The target is a kinase/pyrophosphorylase from Pseudomonadota.

Target sequence: MTRPLSYFHLHLISDATGETLLAAGRAAAAQYANARAIEHIYPLIRTEKQLRKVLEGIDAEPGIVLYTIVDQKLAAIIDESCAEMGVPSVSVLEPVLNTFQSYLGAPAPRRAR

Starting binder: SEDDDEDYTLDLILEDDDGNITKITLLSEQIKESVKSIKELYEYAEKQAREMARYLDRRGLKIRRMVIELRRSR

A model of the two together, with the target as the first chain:
Amino acid sequence: MTRPLSYFHLHLISDATGETLLAAGRAAAAQYANARAIEHIYPLIRTEKQLRKVLEGIDAEPGIVLYTIVDQKLAAIIDESCAEMGVPSVSVLEPVLNTFQSYLGAPAPRRAR
Amino acid sequence: SEDDDEDYTLDLILEDDDGNITKITLLSEQIKESVKSIKELYEYAEKQAREMARYLDRRGLKIRRMVIELRRSR
């Protein structure tokens, strides 16, 4: 029996190189044998102007959006715009940072990395 | 110069032996401080594509094809 292969877009928005995000996205995608990601990496996204250009590209090729944007304003723009476009978005780092904050009793970092 | 004022998107498209596609998108404002001409832009793009290809190779992905695509915004 031949399994069908479907492709989907995976958009990886990083305020740094995107290498860690790419590794995480590949690990997640590997759990789904009948789908193959077309991976889109957008490194060094640190301004709203830059992010808006990226979001236009995502609208043209809808897919799953993962991000490692620490700046809260930029993260909110990603989530709001993706909701308007009807595409899913997930912060890969926010739950981890929240866990560190809770355990250490420290303020969450909100600066670009 | 007029070349420095154009907005563009630079797409580096890499395909491995298994047909997996990885695309890196760079925005003109991110690279204009390092690149002053269209010739330097293509040289920069080739360098970035080869660096990503080496990164992927270390992770077991043998890149067999690289495409550099320049898209003007507007």
């Amino acid at each position: 029996m031949t399994r069908p292969l479907s492709y989907f877009h995976l958009h990886l928005i990083s305020d740094a190189t995107g290498e860690t995000l790419l590794a995480a996205g590949r690990a997640a995608a590997a759990q789904y044998a009948n789908a193959r990601a077309i991976e889109h990496i957008y490194p060094l996204i640190r301004t709203e102007k830059q992010l808006r250009k990226v979001l236009e590209g995502i609208d043209a090729e809808p897919g799953i959006v993962l991000y490692t944007i620490v700046d809260q304003k930029l993260a909110a723009i990603i989530d709001e715009s993706c909701a308007e476009m009807g595409v899913p978005s997930v912060s890969v780092l926010e739950p981890v940072l929240n866990t560190f904050q809770s355990y250490l009793g420290a303020p969450a970092p909100r600066r670009a990395r | 110069s007029e070349d420095d004022d154009e907005d563009y998107t630079l797409d580096l498209i890499l395909e491995d032996d298994d047909g997996n596609i990885t695309k890196i998108t760079l925005l003109s404002e991110q690279i204009k401080e390092s690149v002053k001409s269209i010739k330097e832009l293509y040289e920069y793009a080739e360098k970035q594509a080869r660096e990503m290809a080496r990164y992927l190779d270390r992770r077991g992905l043998k890149i067999r094809r690289m495409v550099i695509e320049l898209r003007r915004s507007r």

Every structure and binding outcome here comes from computation, not experiment.

## Round 1: Asp18, Thr25, Gln30

With phenylalanine in place of Asp18, alanine in place of Thr25 and glycine in place of Gln30, does the binder hold on as well as before? No, its predicted grip is weaker. Positions 18 and 25 keep their contacts, but Gln30, in the first helix, loses its hydrogen bonding to the backbone of target Pro43 and Leu44. That is a plausible cause, though not an isolated one.

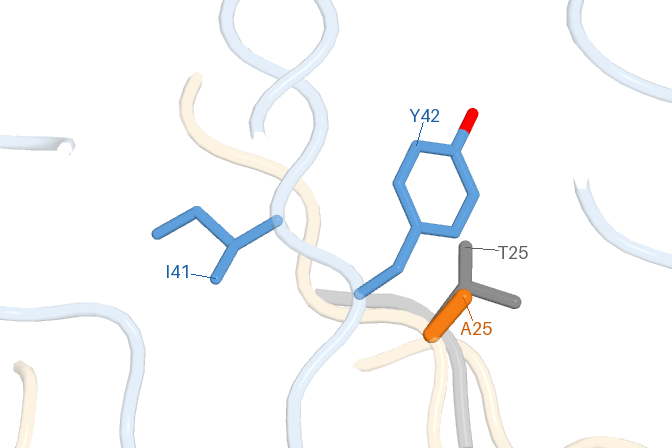
Alanine (new, orange) replaces Thr25 (old, gray) beside target Ile41 and Tyr42 (blue). Each close-up shows one of several predicted models, with close polar atoms joined by dashes; some don't hold up in repeat predictions, and the text doesn't count them.

## Round 2: Glu29

Is lysine in place of Glu29 an improvement or a regression? A large predicted regression. This first-helix glutamate forms a salt bridge with target Lys49 and rests against Gln50. Lysine loses the bridge and only grazes Gln50, probably because positive charge is unwelcome beside Lys49.

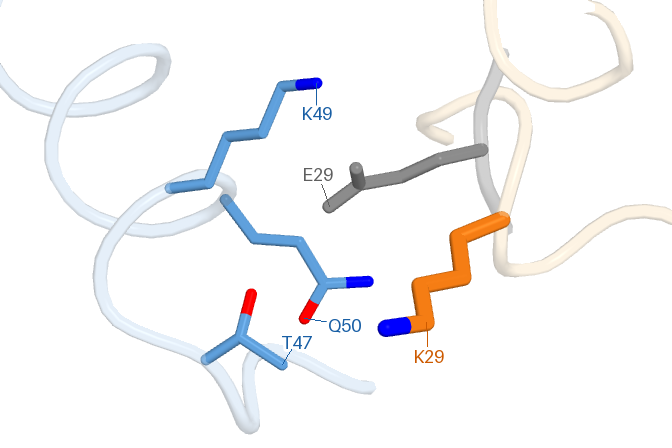
Lysine replaces Glu29 near target Thr47, Lys49 and Gln50.

## Round 3: Asn20, Lys23, Leu27

Do glutamate in place of Asn20, asparagine in place of Lys23 and aspartate in place of Leu27 disrupt association? Yes, severely, in the prediction, leaving no reliable bound arrangement. All sit on the binder's second strand, where the original residues engage target Arg36, the Glu39 to Ile41 stretch, and Gln50 and Lys53, respectively. The blame cannot be apportioned.

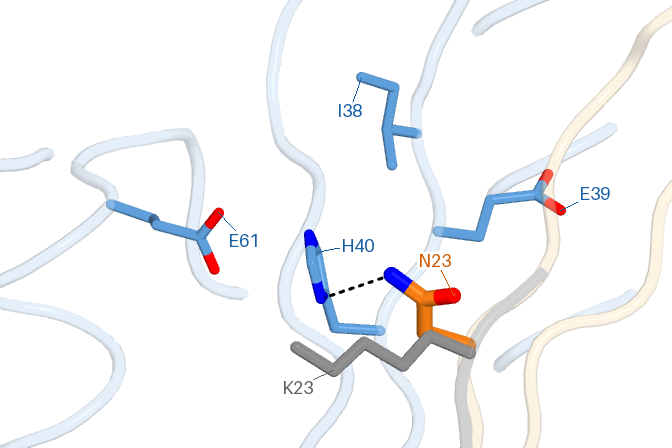
Asparagine replaces Lys23 near target Ile38, Glu39 and His40.

## Round 4: Leu27

Where does phenylalanine in place of Leu27 land relative to the parent sequence, still the starting binder? About level in predicted binding, so it is not kept. Leucine lies against target Gln50 and Lys53, while the ring reaches Ile45, Lys53 and Val54. Either hydrophobic side chain seems to suit this patch.

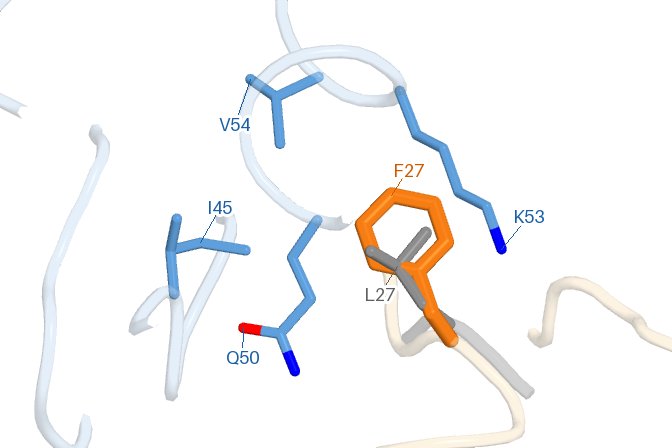
Phenylalanine replaces Leu27 among target Ile45, Gln50, Lys53 and Val54.

## Round 5: Tyr55

How does the binder fare with isoleucine in place of Tyr55? It is predicted to bind more weakly. From the second helix, tyrosine leans on target Glu19 and hydrogen-bonds to its backbone. Isoleucine keeps only the packing, and binder Glu51 ends up near the like-charged Glu19. A branched side chain may be a poor substitute for a flat ring here.

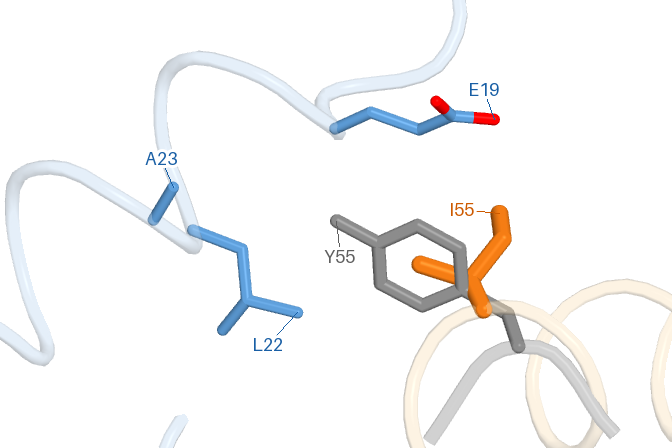
Isoleucine replaces Tyr55 near target Glu19, Leu22 and Ala23.

## Round 6: Asn20, Ile21, Thr25

Should we expect phenylalanine in place of Asn20, leucine in place of Ile21 and asparagine in place of Thr25 to leave binding intact? No, predicted binding falls sharply. Position 20 trades its hydrogen bond to target Arg36 for packing, and position 21 keeps its backbone pairing with Glu39 but loses touch with Ile38. Position 25's contacts survive, so suspicion falls on the other two.

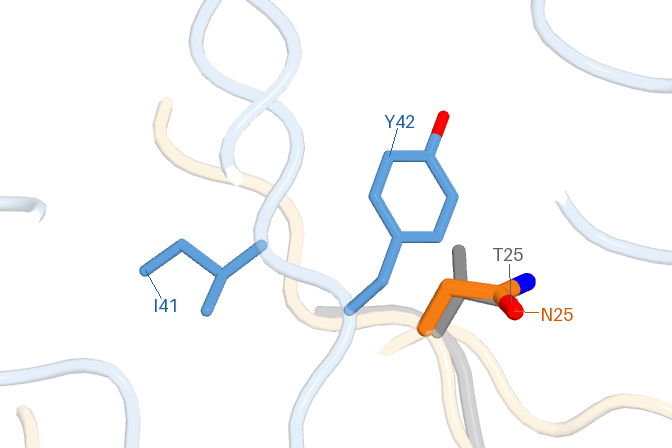
Asparagine replaces Thr25 beside target Ile41 and Tyr42.

## Round 7: Asp7, Ile21, Tyr55

With asparagine in place of Asp7, leucine in place of Ile21 and methionine in place of Tyr55, does the binder keep its grip? No, the modelled hold is far weaker. The binder's loop residue 7 loses its salt bridge to target Lys53, leucine again misses Ile38, and methionine leaves Glu19. Any of these could contribute.

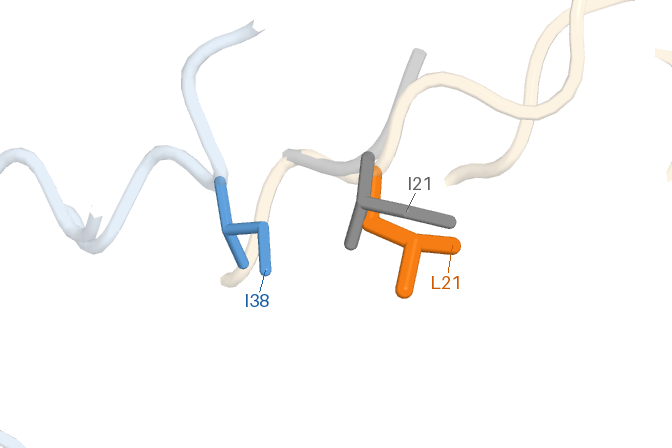
Leucine replaces Ile21 near target Ile38.

## Round 8: Tyr8

Is phenylalanine in place of Tyr8 a step forward or back? Neither: predicted binding is on par, and the parent sequence stays. This first-strand position makes no lasting contact with the target either way, which likely makes the hydroxyl dispensable.

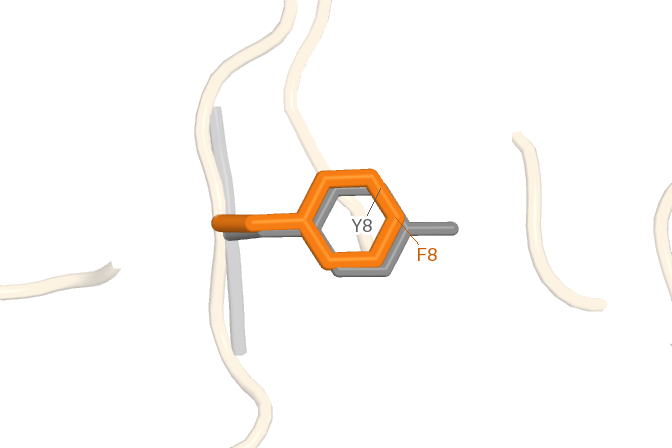
Phenylalanine replaces Tyr8, with no target residue close enough to show.

## Round 9: Asp7, Ile21, Glu29

Do glutamate in place of Asp7, threonine in place of Ile21 and lysine in place of Glu29 upset association? Yes, the prediction is much worse and yields no trustworthy complex. The original residues meet target Lys53, Ile38 and Lys49, respectively. Since Lys29 is very damaging alone, this says little about its companions.

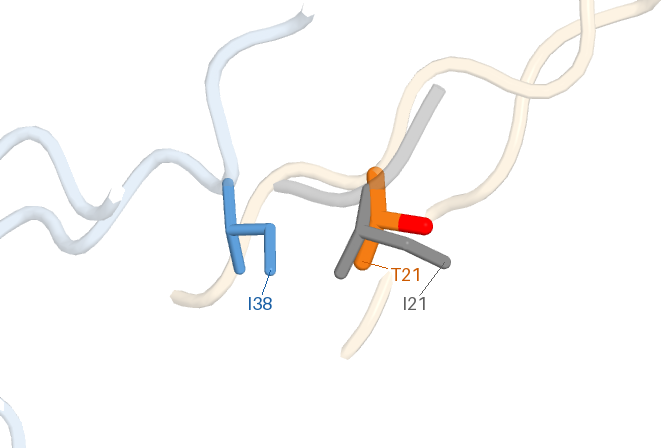
Threonine replaces Ile21 near target Ile38.

## Round 10: Asp18, Leu27, Gln30

Where does a variant with glutamate in place of Asp18, phenylalanine in place of Leu27 and alanine in place of Gln30 land? Below the parent sequence in predicted binding. Glu18 keeps the hydrogen bond to target Arg36, and Phe27 was neutral alone. Alanine touches target Leu44 but cannot reproduce glutamine's hydrogen bonding, again pointing to position 30. Binder Tyr55 also shifts from target Glu19 to Arg26.

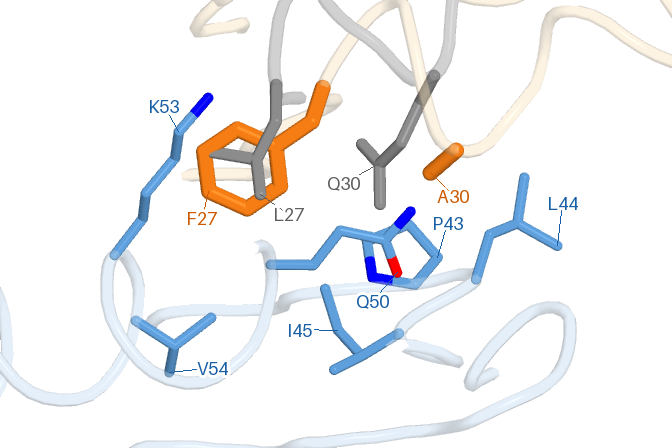
Phenylalanine replaces Leu27 and alanine replaces Gln30 near target Pro43, Leu44, Ile45 and Val54.

## Round 11: Asn20, Thr22, Glu29

How does the binder do with glutamate in place of Asn20, tryptophan in place of Thr22 and aspartate in place of Glu29? Its computed binding is weaker. Glu20 loses the hydrogen bond to target Arg36 and sits near the like-charged Glu39. Tryptophan swaps threonine's hydrogen bonds with target Arg26 and Glu39 for packing. The shorter Asp29 bonds to target Gln50 instead of bridging to Lys49. The polar losses probably add up.

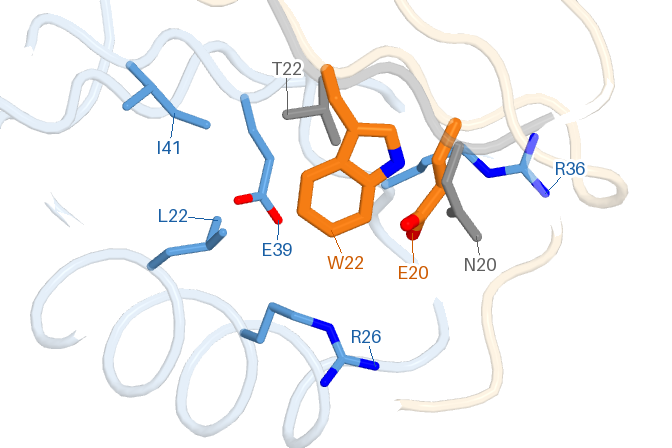
Tryptophan replaces Thr22 and glutamate replaces Asn20 near target Leu22, Arg26, Arg36 and Glu39.

## Round 12: Asp18, Leu61

Should glutamate in place of Asp18 and valine in place of Leu61 change binding? Yes, for the better in the prediction, and this becomes the parent sequence. The contacts do not explain why. Both are loop positions: 18 keeps its backbone-mediated hydrogen bond with target Arg36, and 61 still just brushes Arg26.

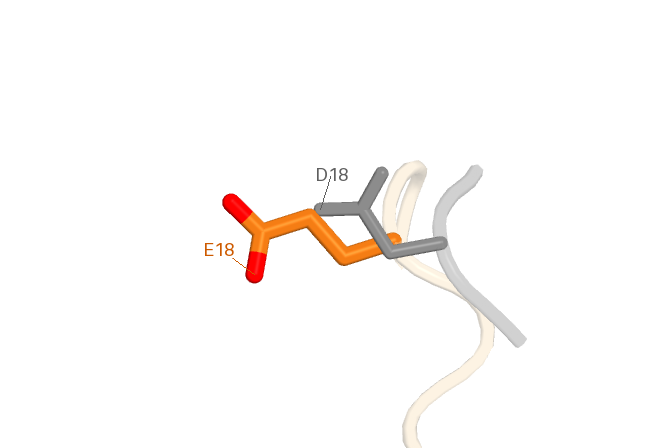
Glutamate replaces Asp18, with no target residue close enough to show.

## Round 13: Leu27, Tyr55, Arg59

With phenylalanine in place of Leu27, phenylalanine in place of Tyr55 and glutamine in place of Arg59, does the binder hold on as well? Yes, and predicted binding improves, so all three mutations carry forward. Phe27 reaches target Ile45 and Val54 again. Phe55 stays against target Glu19 without the hydrogen bond, suggesting the ring matters more than the hydroxyl. Gln59, like arginine, only skims target Ala23, but removes a positive charge from the helix facing Arg26. No single mutation can claim the gain.

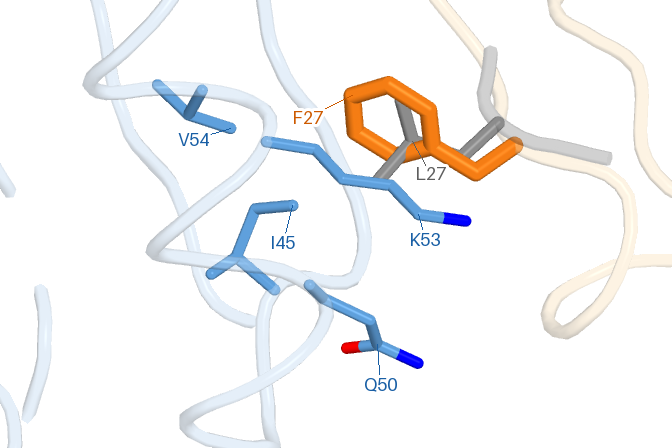
Phenylalanine replaces Leu27 among target Ile45, Gln50, Lys53 and Val54.

## Round 14: Asn20

Is aspartate in place of Asn20 better or worse? Neither, by prediction, and asparagine stays. The hydrogen bond to target Arg36 becomes a salt bridge, but a short polar side chain apparently serves about equally well with or without the charge.

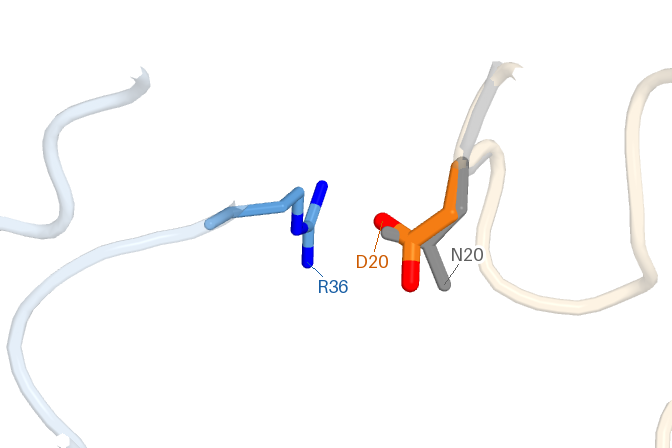
Aspartate replaces Asn20 beside target Arg36.

## Round 15: Leu56

Does serine in place of Leu56 disrupt association? No, it is predicted to promote it, and joins the parent sequence. Leucine makes only glancing contact with target Leu22 and Arg26, whereas serine hydrogen-bonds to Arg26. Its neighbors engage too: Phe55 meets target Leu22, and Gln59 rests on Ala23 and bonds to Arg26. The smaller side chain may let the second helix settle closer.

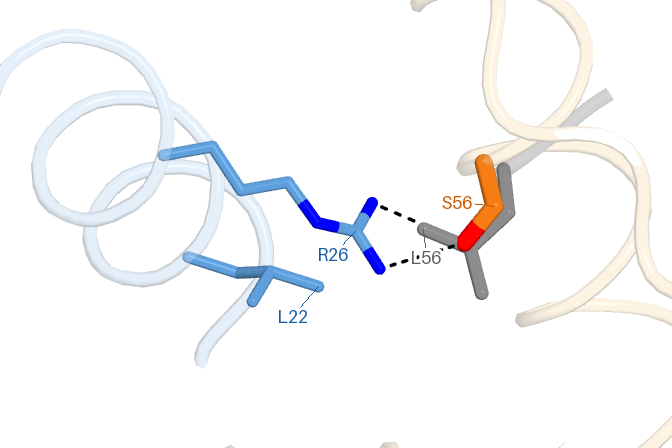
Serine replaces Leu56 near target Leu22 and Arg26.

## Round 16: Ile24, Thr25, Phe27

Where do methionine in place of Ile24, glutamine in place of Thr25 and lysine in place of Phe27 leave the binder? Below the parent sequence in modelled binding. Methionine preserves contact with target Ile41 and Pro43, but glutamine loses Tyr42. Lysine abandons target Ile45 and Val54 and brings positive charge near Lys53. Lost packing is the likely cost.

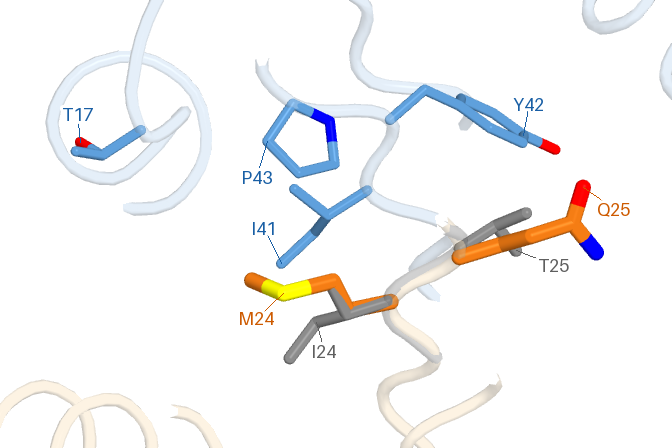
Glutamine replaces Thr25 and methionine replaces Ile24 near target Ile41, Tyr42 and Pro43.

## Round 17: Ile24, Glu29

How does a variant with glutamate in place of Ile24 and lysine in place of Glu29 compare? It is predicted to bind far more weakly, with no dependable placement on the target. In the parent sequence, Ile24 covers target Ile41 and Pro43, and Glu29 now hydrogen-bonds to Gln50. Charge on that hydrophobic patch is probably costly, but Lys29 could account for the result alone.

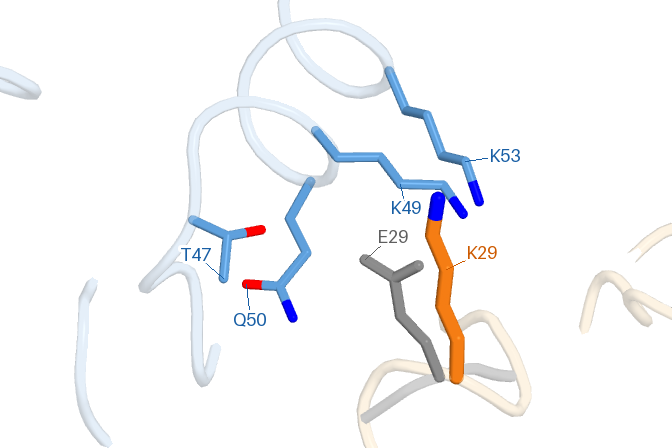
Lysine replaces Glu29 near target Lys49, Gln50 and Lys53, with the variant overlaid on the earlier design's pose.

## Round 18: Glu51

Should we expect arginine in place of Glu51 to alter binding? No, the prediction stays about level, and the mutation is dropped. Arginine reaches from the second helix to form a salt bridge with target Glu19, where glutamate has no stable contact. Competition with water may cancel the benefit.

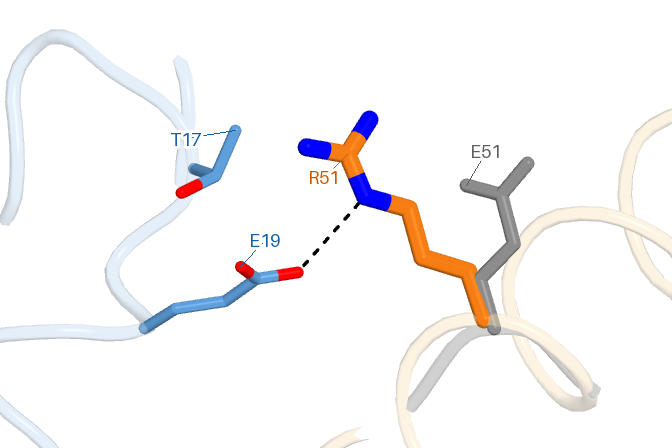
Arginine replaces Glu51 near target Thr17 and Glu19.

## Round 19: Ile24

With valine in place of Ile24, does the binder hold on as before? Yes, about as well in the model, so isoleucine remains. Valine still nestles against target Ile41 and Pro43, suggesting that the extra carbon adds little.

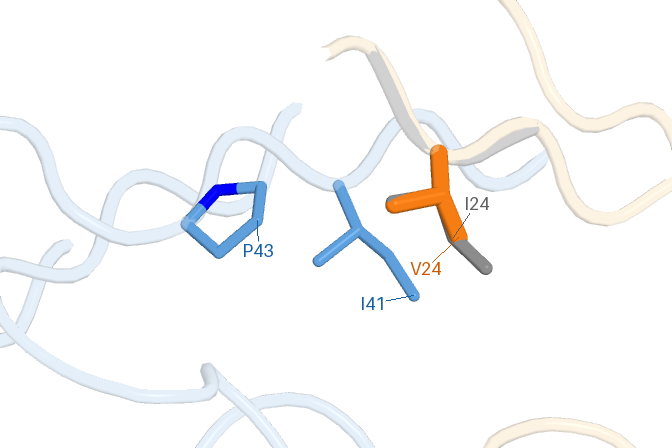
Valine replaces Ile24 beside target Ile41 and Pro43.

## What the target wants

The best design comes from round 15 and carries Glu18, Phe27, Phe55, Ser56, Gln59 and Val61. It is predicted to bind far better than the start, with a confidently modelled interface.

Final binder: SEDDDEDYTLDLILEDDEGNITKITLFSEQIKESVKSIKELYEYAEKQAREMARFSDRQGVKIRRMVIELRRSR

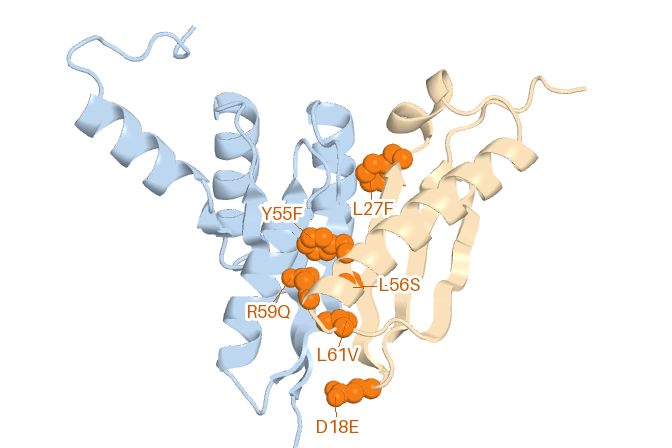
The final complex shows the target in pale blue, the binder in pale orange and the changed side chains as orange spheres.

The predictions favor a binder strand whose residues 21, 23 and 25 pair through their backbones with target Glu39 and Ile41. Along it, they favor a short polar residue at 20 for target Arg36, isoleucine at 21 for Ile38, and threonine at 22 for Arg26 and Glu39. Position 24 takes isoleucine or valine against target Ile41 and Pro43, and 27 takes leucine or phenylalanine near Lys53.

In the binder's helices, they favor Glu29 near target Lys49 and Gln50, Gln30 for the backbone of Pro43 and Leu44, an aromatic ring at 55 against Glu19, and serine at 56 bonding to Arg26 alongside Gln59.

The clearest things to avoid are lysine at 29 and isoleucine at 55. Shrinking Gln30, putting leucine at 21 and charging 24 or 27 also look unfavorable, though these appear only alongside other mutations. New salt bridges from 20 or 51 bring no clear predicted gain.